The target is an HPF/RaiA family ribosome-associated protein from an unclassified Oxalobacteraceae bacterium, possibly just one domain of it. The site spans several strands, a glycine-rich loop and part of a helix.

Target sequence: MNLQMVAQDFSLTPSLQDYLQRRLGAAFARVSSRVMRIVVHLRDLNGPRGGCDMACQISVTIPGQPAVVIREVQSDMYKAINAAIKRAAYRARVVTHRRSSPRYAKPDIMPDTSLHSEEPGARD

The starting binder, a 78-residue helical minibinder: DRDLREFNRLAYEFKRLFHIPVEQISLEEFSRRGRDLIRRLKDVVRRASFDTRDAKRSIRRMERILREEERFLRRYQQ

Modelled complex:
């Protein structure tokens, strides 16, 4: 699994790189053999005066499947990263599970209601 | 000042465009809405009575952001 990080108008510190590597490694552990590449783009949507719009976009390349592309915009970059990773990993699991001819009609079982952390729509 | 308020409103709508989940809007529609907002921002600046230096820089930044997002989606969403 190849990981690429790109930052635009945002500083990609060593600490943040470590965080991304650990979180992506953990989140994609169950599908890592099926994932060829993950690309993370970090962007500050605010102007020089700042604001509360930090964007994290994740592209997951899975051979033989459409790419998974997720965008999260949150009040701070760690919140955007966390939400984007959660959604991207979930979509990757759904896509890889469905690839082999879905036997279950309920892929949403994976995020059963007991998870609750699958929060609908990223928090503003 | 009405012009400044309208500028700020349109700028806010530009950022709101990025809150739409990628799967809920086509690249074509995303680009159309983004470019329309930039055109309207430029129209406000052209008519404005306030100092427009910061507003013009903001528009150029928004144009760059939109162009880069279009390139990303075109590359990875296809």

Every structure and every change in binding here comes from computation, with no measurement to confirm it. Each round makes substitutions in the reference, meaning the best binder so far, and is compared with it.

Round 1 makes H19Y and R61Y, and the call is that predicted binding goes up sharply. On the binder's third helix, R61 hydrogen-bonds to the backbone of target D44, L45 and N46. Y61 keeps the D44 bond and lies against target D9 and the whole D44 to P48 stretch, plausibly because a flat ring suits exposed backbone. On the first helix, Y19 retains histidine's contacts with target D53 and V73 and adds packing on D53. The pair shares the credit and enters the reference.

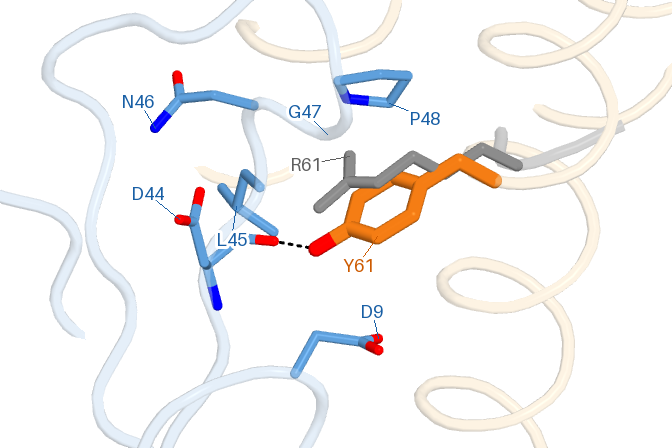
R61Y beside target D9 and D44 to P48, with the old side chain gray, the new one orange and target residues blue. Each close-up shows one of several predicted models, with close polar atoms joined by dashes; some don't hold up in repeat predictions, and the text doesn't count them.

For round 2's variant, Y61K with F72W, predicted affinity declines. Lysine hydrogen-bonds to the target's loop backbone but gives up the ring's packing along it. Further along the third helix, W72 trades packing on target H41 for V69 and hydrogen-bonds to target S59. Either could be responsible, and neither is kept.

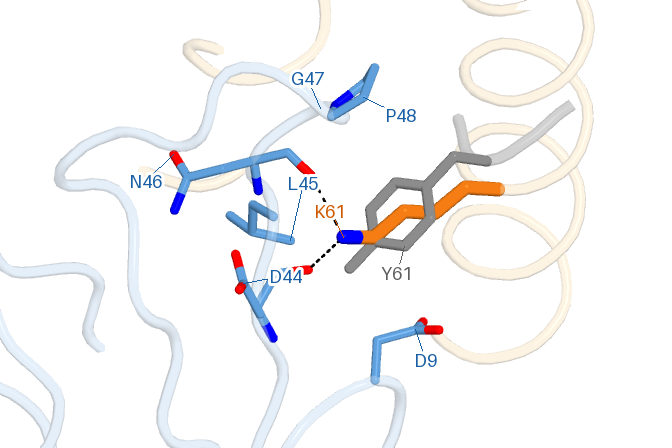
Y61K beside target D9 and D44 to P48.

I20V, I65L and F72M in round 3 likely disfavor complex formation, and strongly. Binder V20 keeps its backbone bond to target R71, and L65 still meets target L45. M72 loses contact with target S59, while binder E69 loses its bond to target Q57. A flexible methionine may cover these strands less well than a ring.

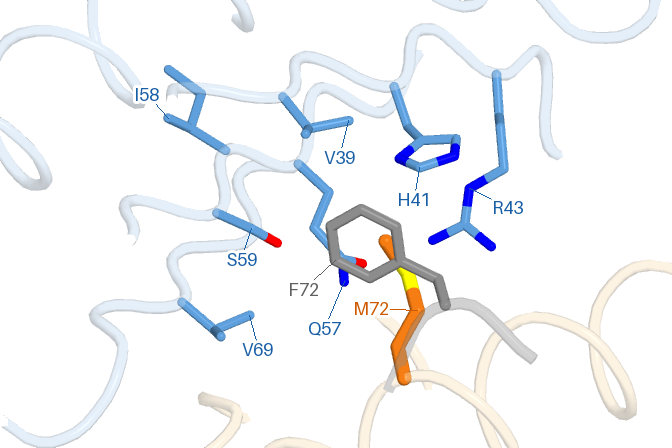
F72M among target residues including H41, Q57 and S59.

Round 4, Y61R with Y76R and Q77E, sends predicted binding steeply downward. The model cannot place this binder reliably, so only the old contacts offer clues. The substitutions remove the ring on the target's loop, the ring on target V39 and S59, and a glutamine against target V69, putting charges at all three.

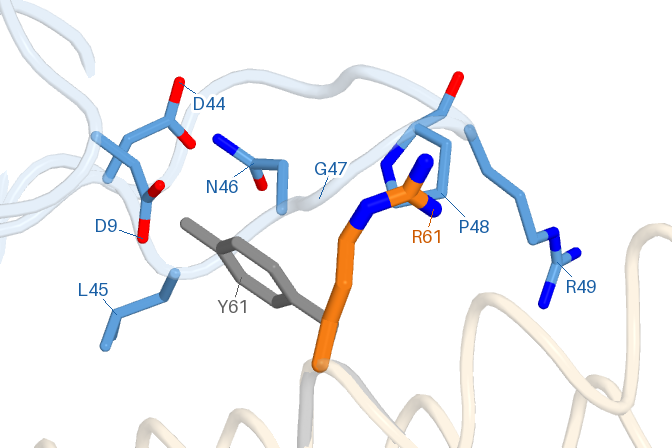
Y61R overlaid on the reference pose, near target D9 and D44 to R49.

The call for round 5's N8L, I65V and F72N is that predicted binding is far down, with no dependable docked structure. Leucine cannot make binder N8's hydrogen bond to target R49, valine has less reach toward target L45, and asparagine probably leaves much of F72's strand patch uncovered.

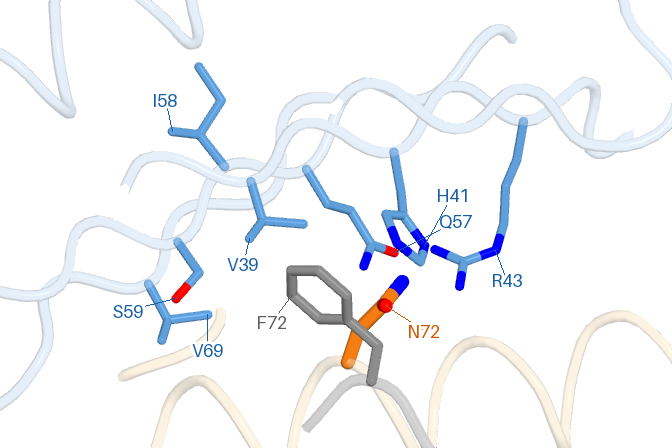
F72N overlaid on the reference pose, near target H41, Q57 and S59.

With R64K, E69L and Q77S in round 6, computed affinity falls heavily and the binding mode becomes uncertain. Binder E69 pairs with target R43 and R71 and hydrogen-bonds to Q57, none of which leucine can do. That looks costlier than swapping the cation facing target D9 or shortening the side chain by target V69, though this is inference.

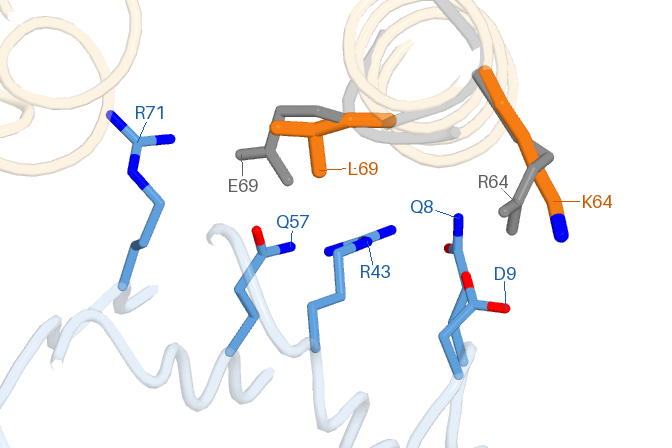
E69L and R64K overlaid on the reference pose, near target D9, R43, Q57 and R71.

Round 7's R64K, I65R and Q77T are expected to work strongly against complex formation, and no trustworthy pose emerges. Lysine could still pair with target D9, but I65R puts a charge where isoleucine meets the greasy target L45. Threonine also alters the contact with target V69, so blame is unresolved.

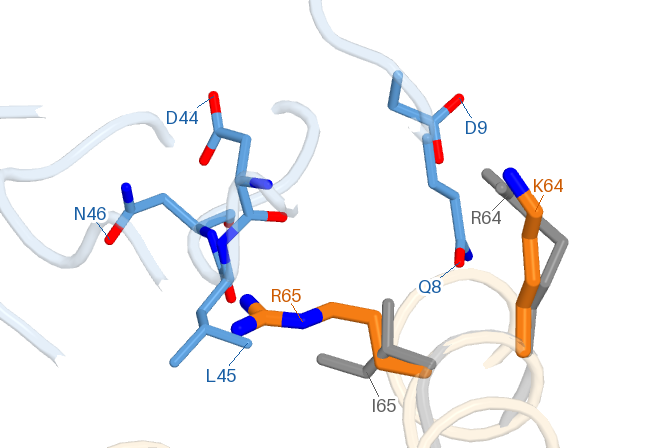
I65R and R64K overlaid on the reference pose, near target D9 and L45.

In round 8, F18D, F30Q and E69I point predicted binding far downward, leaving the complex ill-defined. Binder F18 rests on target L45 and R71, and F30, on the second helix, grazes R71. The variant presumably suffers from making both rings polar while removing the acid that pairs with target R43 and R71.

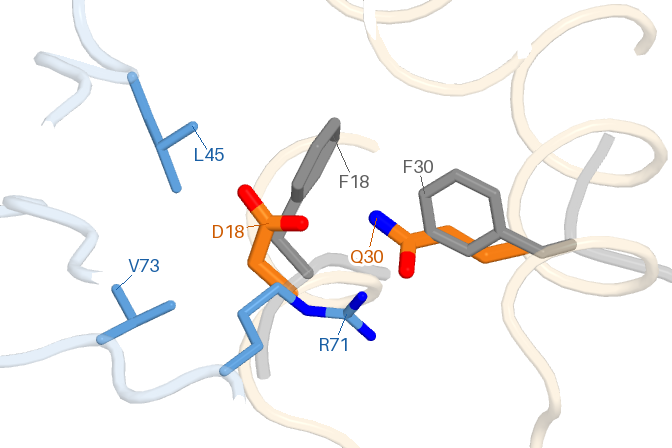
F18D and F30Q overlaid on the reference pose, near target L45, R71 and V73.

For Y61N and E68Q in round 9, the call is much weaker predicted binding, without a reliable pose. Asparagine is probably too small to cover the target's loop as tyrosine does. Binder E68 touches target Q8 and makes a backbone hydrogen bond with R43, contacts glutamine could in principle keep, so suspicion leans toward Y61N.

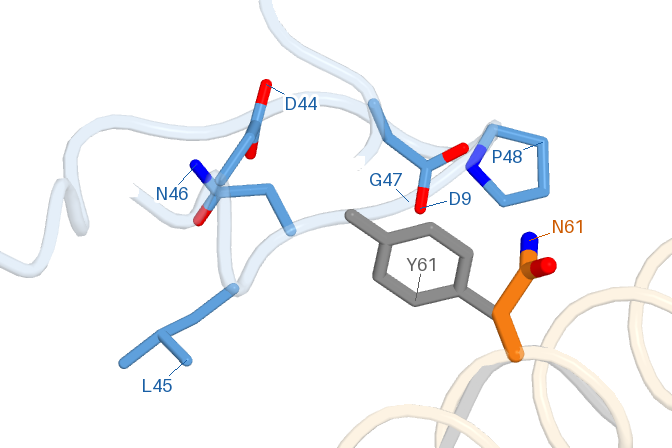
Y61N overlaid on the reference pose, near target D9 and D44 to P48.

The round 10 variant, F7Y, K15F and R75D, drops greatly in predicted affinity and cannot be docked with confidence. Binder K15 packs on target L45, hydrogen-bonds to N46 and forms a salt bridge with D53, and phenylalanine could offer only the packing. Binder F7 merely brushes target R49. R75D removes a like charge near target R37, but any benefit is hidden.

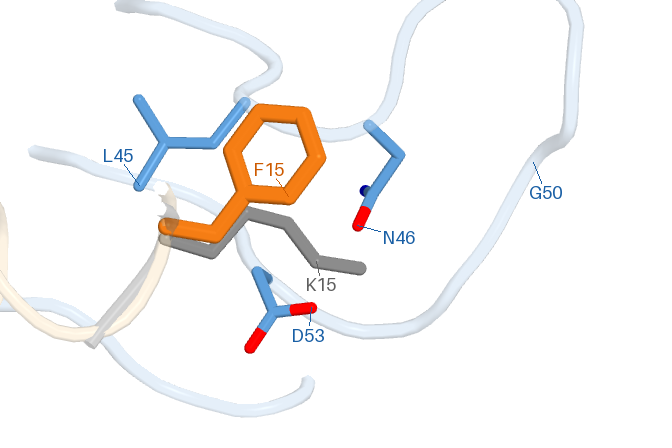
K15F overlaid on the reference pose, near target L45, N46, G50 and D53.

E23D, Y61M and E68Q in round 11 likely hinder complex formation badly, and the binder's placement is unresolved. Aspartate shortens the binder loop's reach to target R87, methionine lacks the flat face tyrosine lays on the target's loop, and the side chain beside target Q8 loses its charge. All three may contribute.

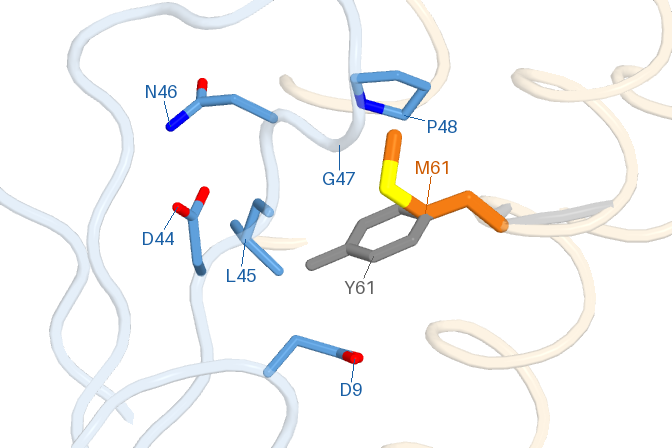
Y61M overlaid on the reference pose, near target D9 and D44 to P48.

Round 12 brings N8D, M62F and F72W, and the predicted direction is upward. Binder D8 turns a hydrogen bond with target R49 into a salt bridge. F62 lightly touches target L45 and N46, where methionine had no steady contact. W72 covers target H41, Q57 and now V69, although binder Y61 slips off target P48. All three join the reference. Since W72 works in this company, Y61K looks the likelier problem in round 2.

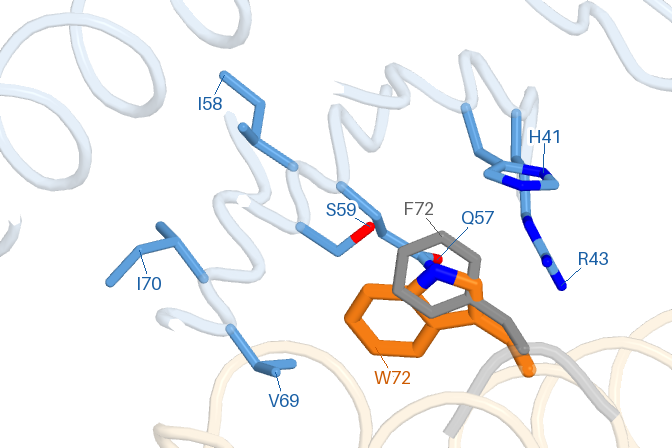
F72W among target residues including H41, Q57, S59 and V69.

The call on round 13, Y61K with E68D, is that predicted binding is down. K61 bonds to the backbone of target D44 and N46 but no longer packs on D44 or G47. The shorter D68 keeps its hydrogen bond to target Q8 and loses the packing there. Reduced surface contact may explain it, and the reference stands.

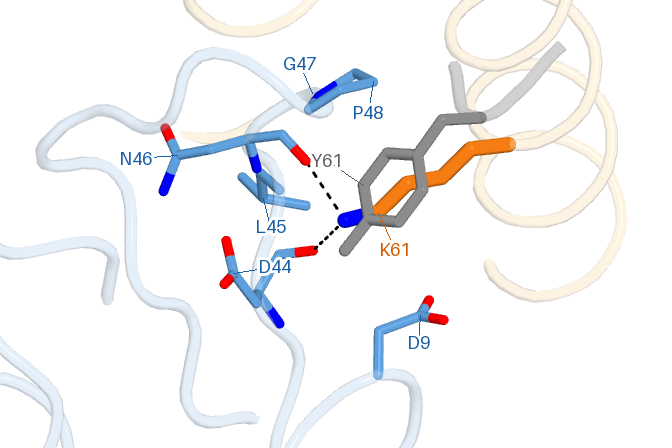
Y61K beside target D9 and D44 to P48.

For R57E, S58N and Q77A in round 14, modelled affinity improves. On the third helix, binder S58 only skims target P48 and R49, whereas N58 hydrogen-bonds to the backbone of target N46 and R49 and packs along G47 to R49. An amide suits such exposed backbone, making this the most visible candidate for the gain. Binder E57 rests on target P48 as arginine did, Y61 regains that proline, and A77 grazes target V69. All three carry forward.

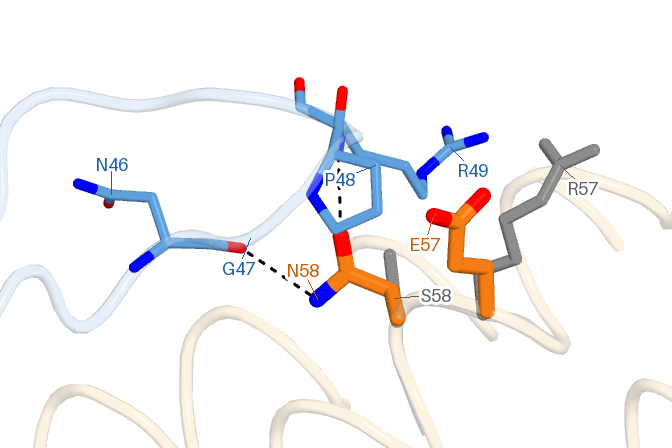
S58N and R57E beside target N46, G47, P48 and R49.

L4A and R64I in round 15 likely leave complex formation about unchanged. Binder position 4 hardly reaches target R49 either way. I64 gives up the salt bridge to target D9 and just brushes Q8, and binder E23 loses its bridge to target R91. Those bridges may matter little, perhaps because water competes for them. The reference stays.

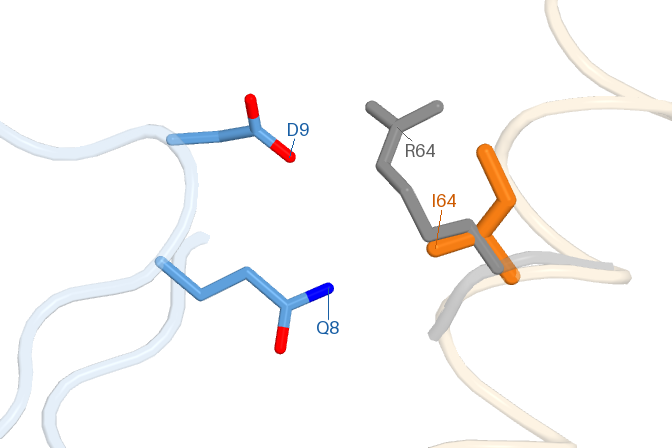
R64I beside target Q8 and D9.

Round 16, K15F, Y61W and Y76M, takes predicted binding a long way down, with no credible pose. The variant sacrifices lysine's polar links to target N46 and D53 and the ring on target V39 and S59. Tryptophan may be too bulky for the target's loop, but K15F also appears in round 10's collapse, so Y61W cannot be judged alone.

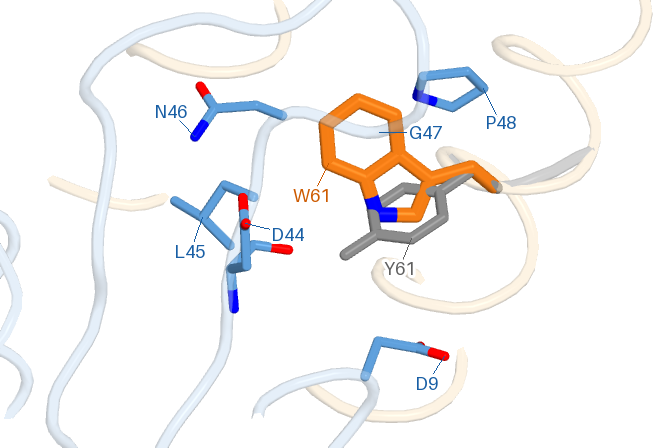
Y61W overlaid on the reference pose, near target D9 and D44 to P48.

For round 17's I25V, Y61R and A77L, the call is far lower predicted binding. R61 gains a salt bridge to target D9 and bonds to the loop backbone, yet stops packing on target D44, L45 and P48. Binder E57 also loses target P48, and N58 its bond to target N46. V25 drops a faint touch on target R71, while L77 packs on target V69. The extra polar contacts apparently fail to make up for a looser fit on the loop.

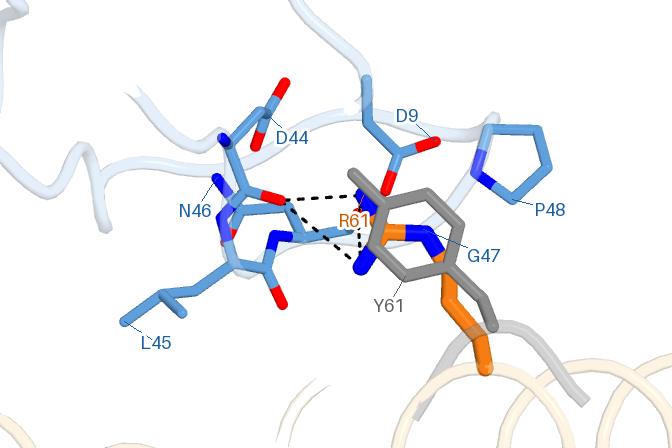
Y61R beside target D9 and D44 to P48.

The best design overall is round 14's, carrying N8D, H19Y, R57E, S58N, R61Y, M62F, F72W and Q77A. It has a confidently modelled interface and is predicted to bind far better than the start.

Final sequence: DRDLREFDRLAYEFKRLFYIPVEQISLEEFSRRGRDLIRRLKDVVRRASFDTRDAKENIRYFERILREEERWLRRYAQ

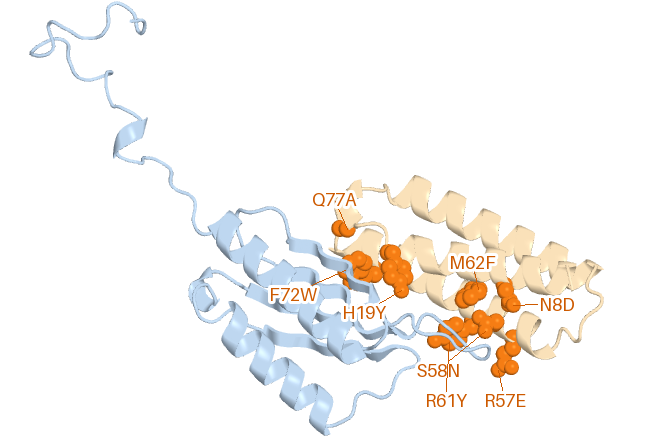
The whole final complex, with the target pale blue, the binder pale orange and side chains that differ from the start as orange spheres.

No substitution was tested alone, so these preferences are inferred. On the target's D44 to R49 loop, the predictions favor tyrosine at binder position 61, asparagine at 58 and an acid at 8 facing target R49. They favor hydrophobic residues at binder 18 and 65 around target L45, and aromatics at 72 and 76 over the strands. Near target D53 they favor lysine at binder 15 and tyrosine at 19, and between target R43 and R71, glutamate at binder 69. Binder positions 4 and 64 look more forgiving.

The predictions argue against replacing binder Y61, since every variant that did so scored worse, even with added hydrogen bonds. They also discourage removing the charges at binder 15 and 69, or putting small or charged side chains where rings and hydrophobic residues cover the target.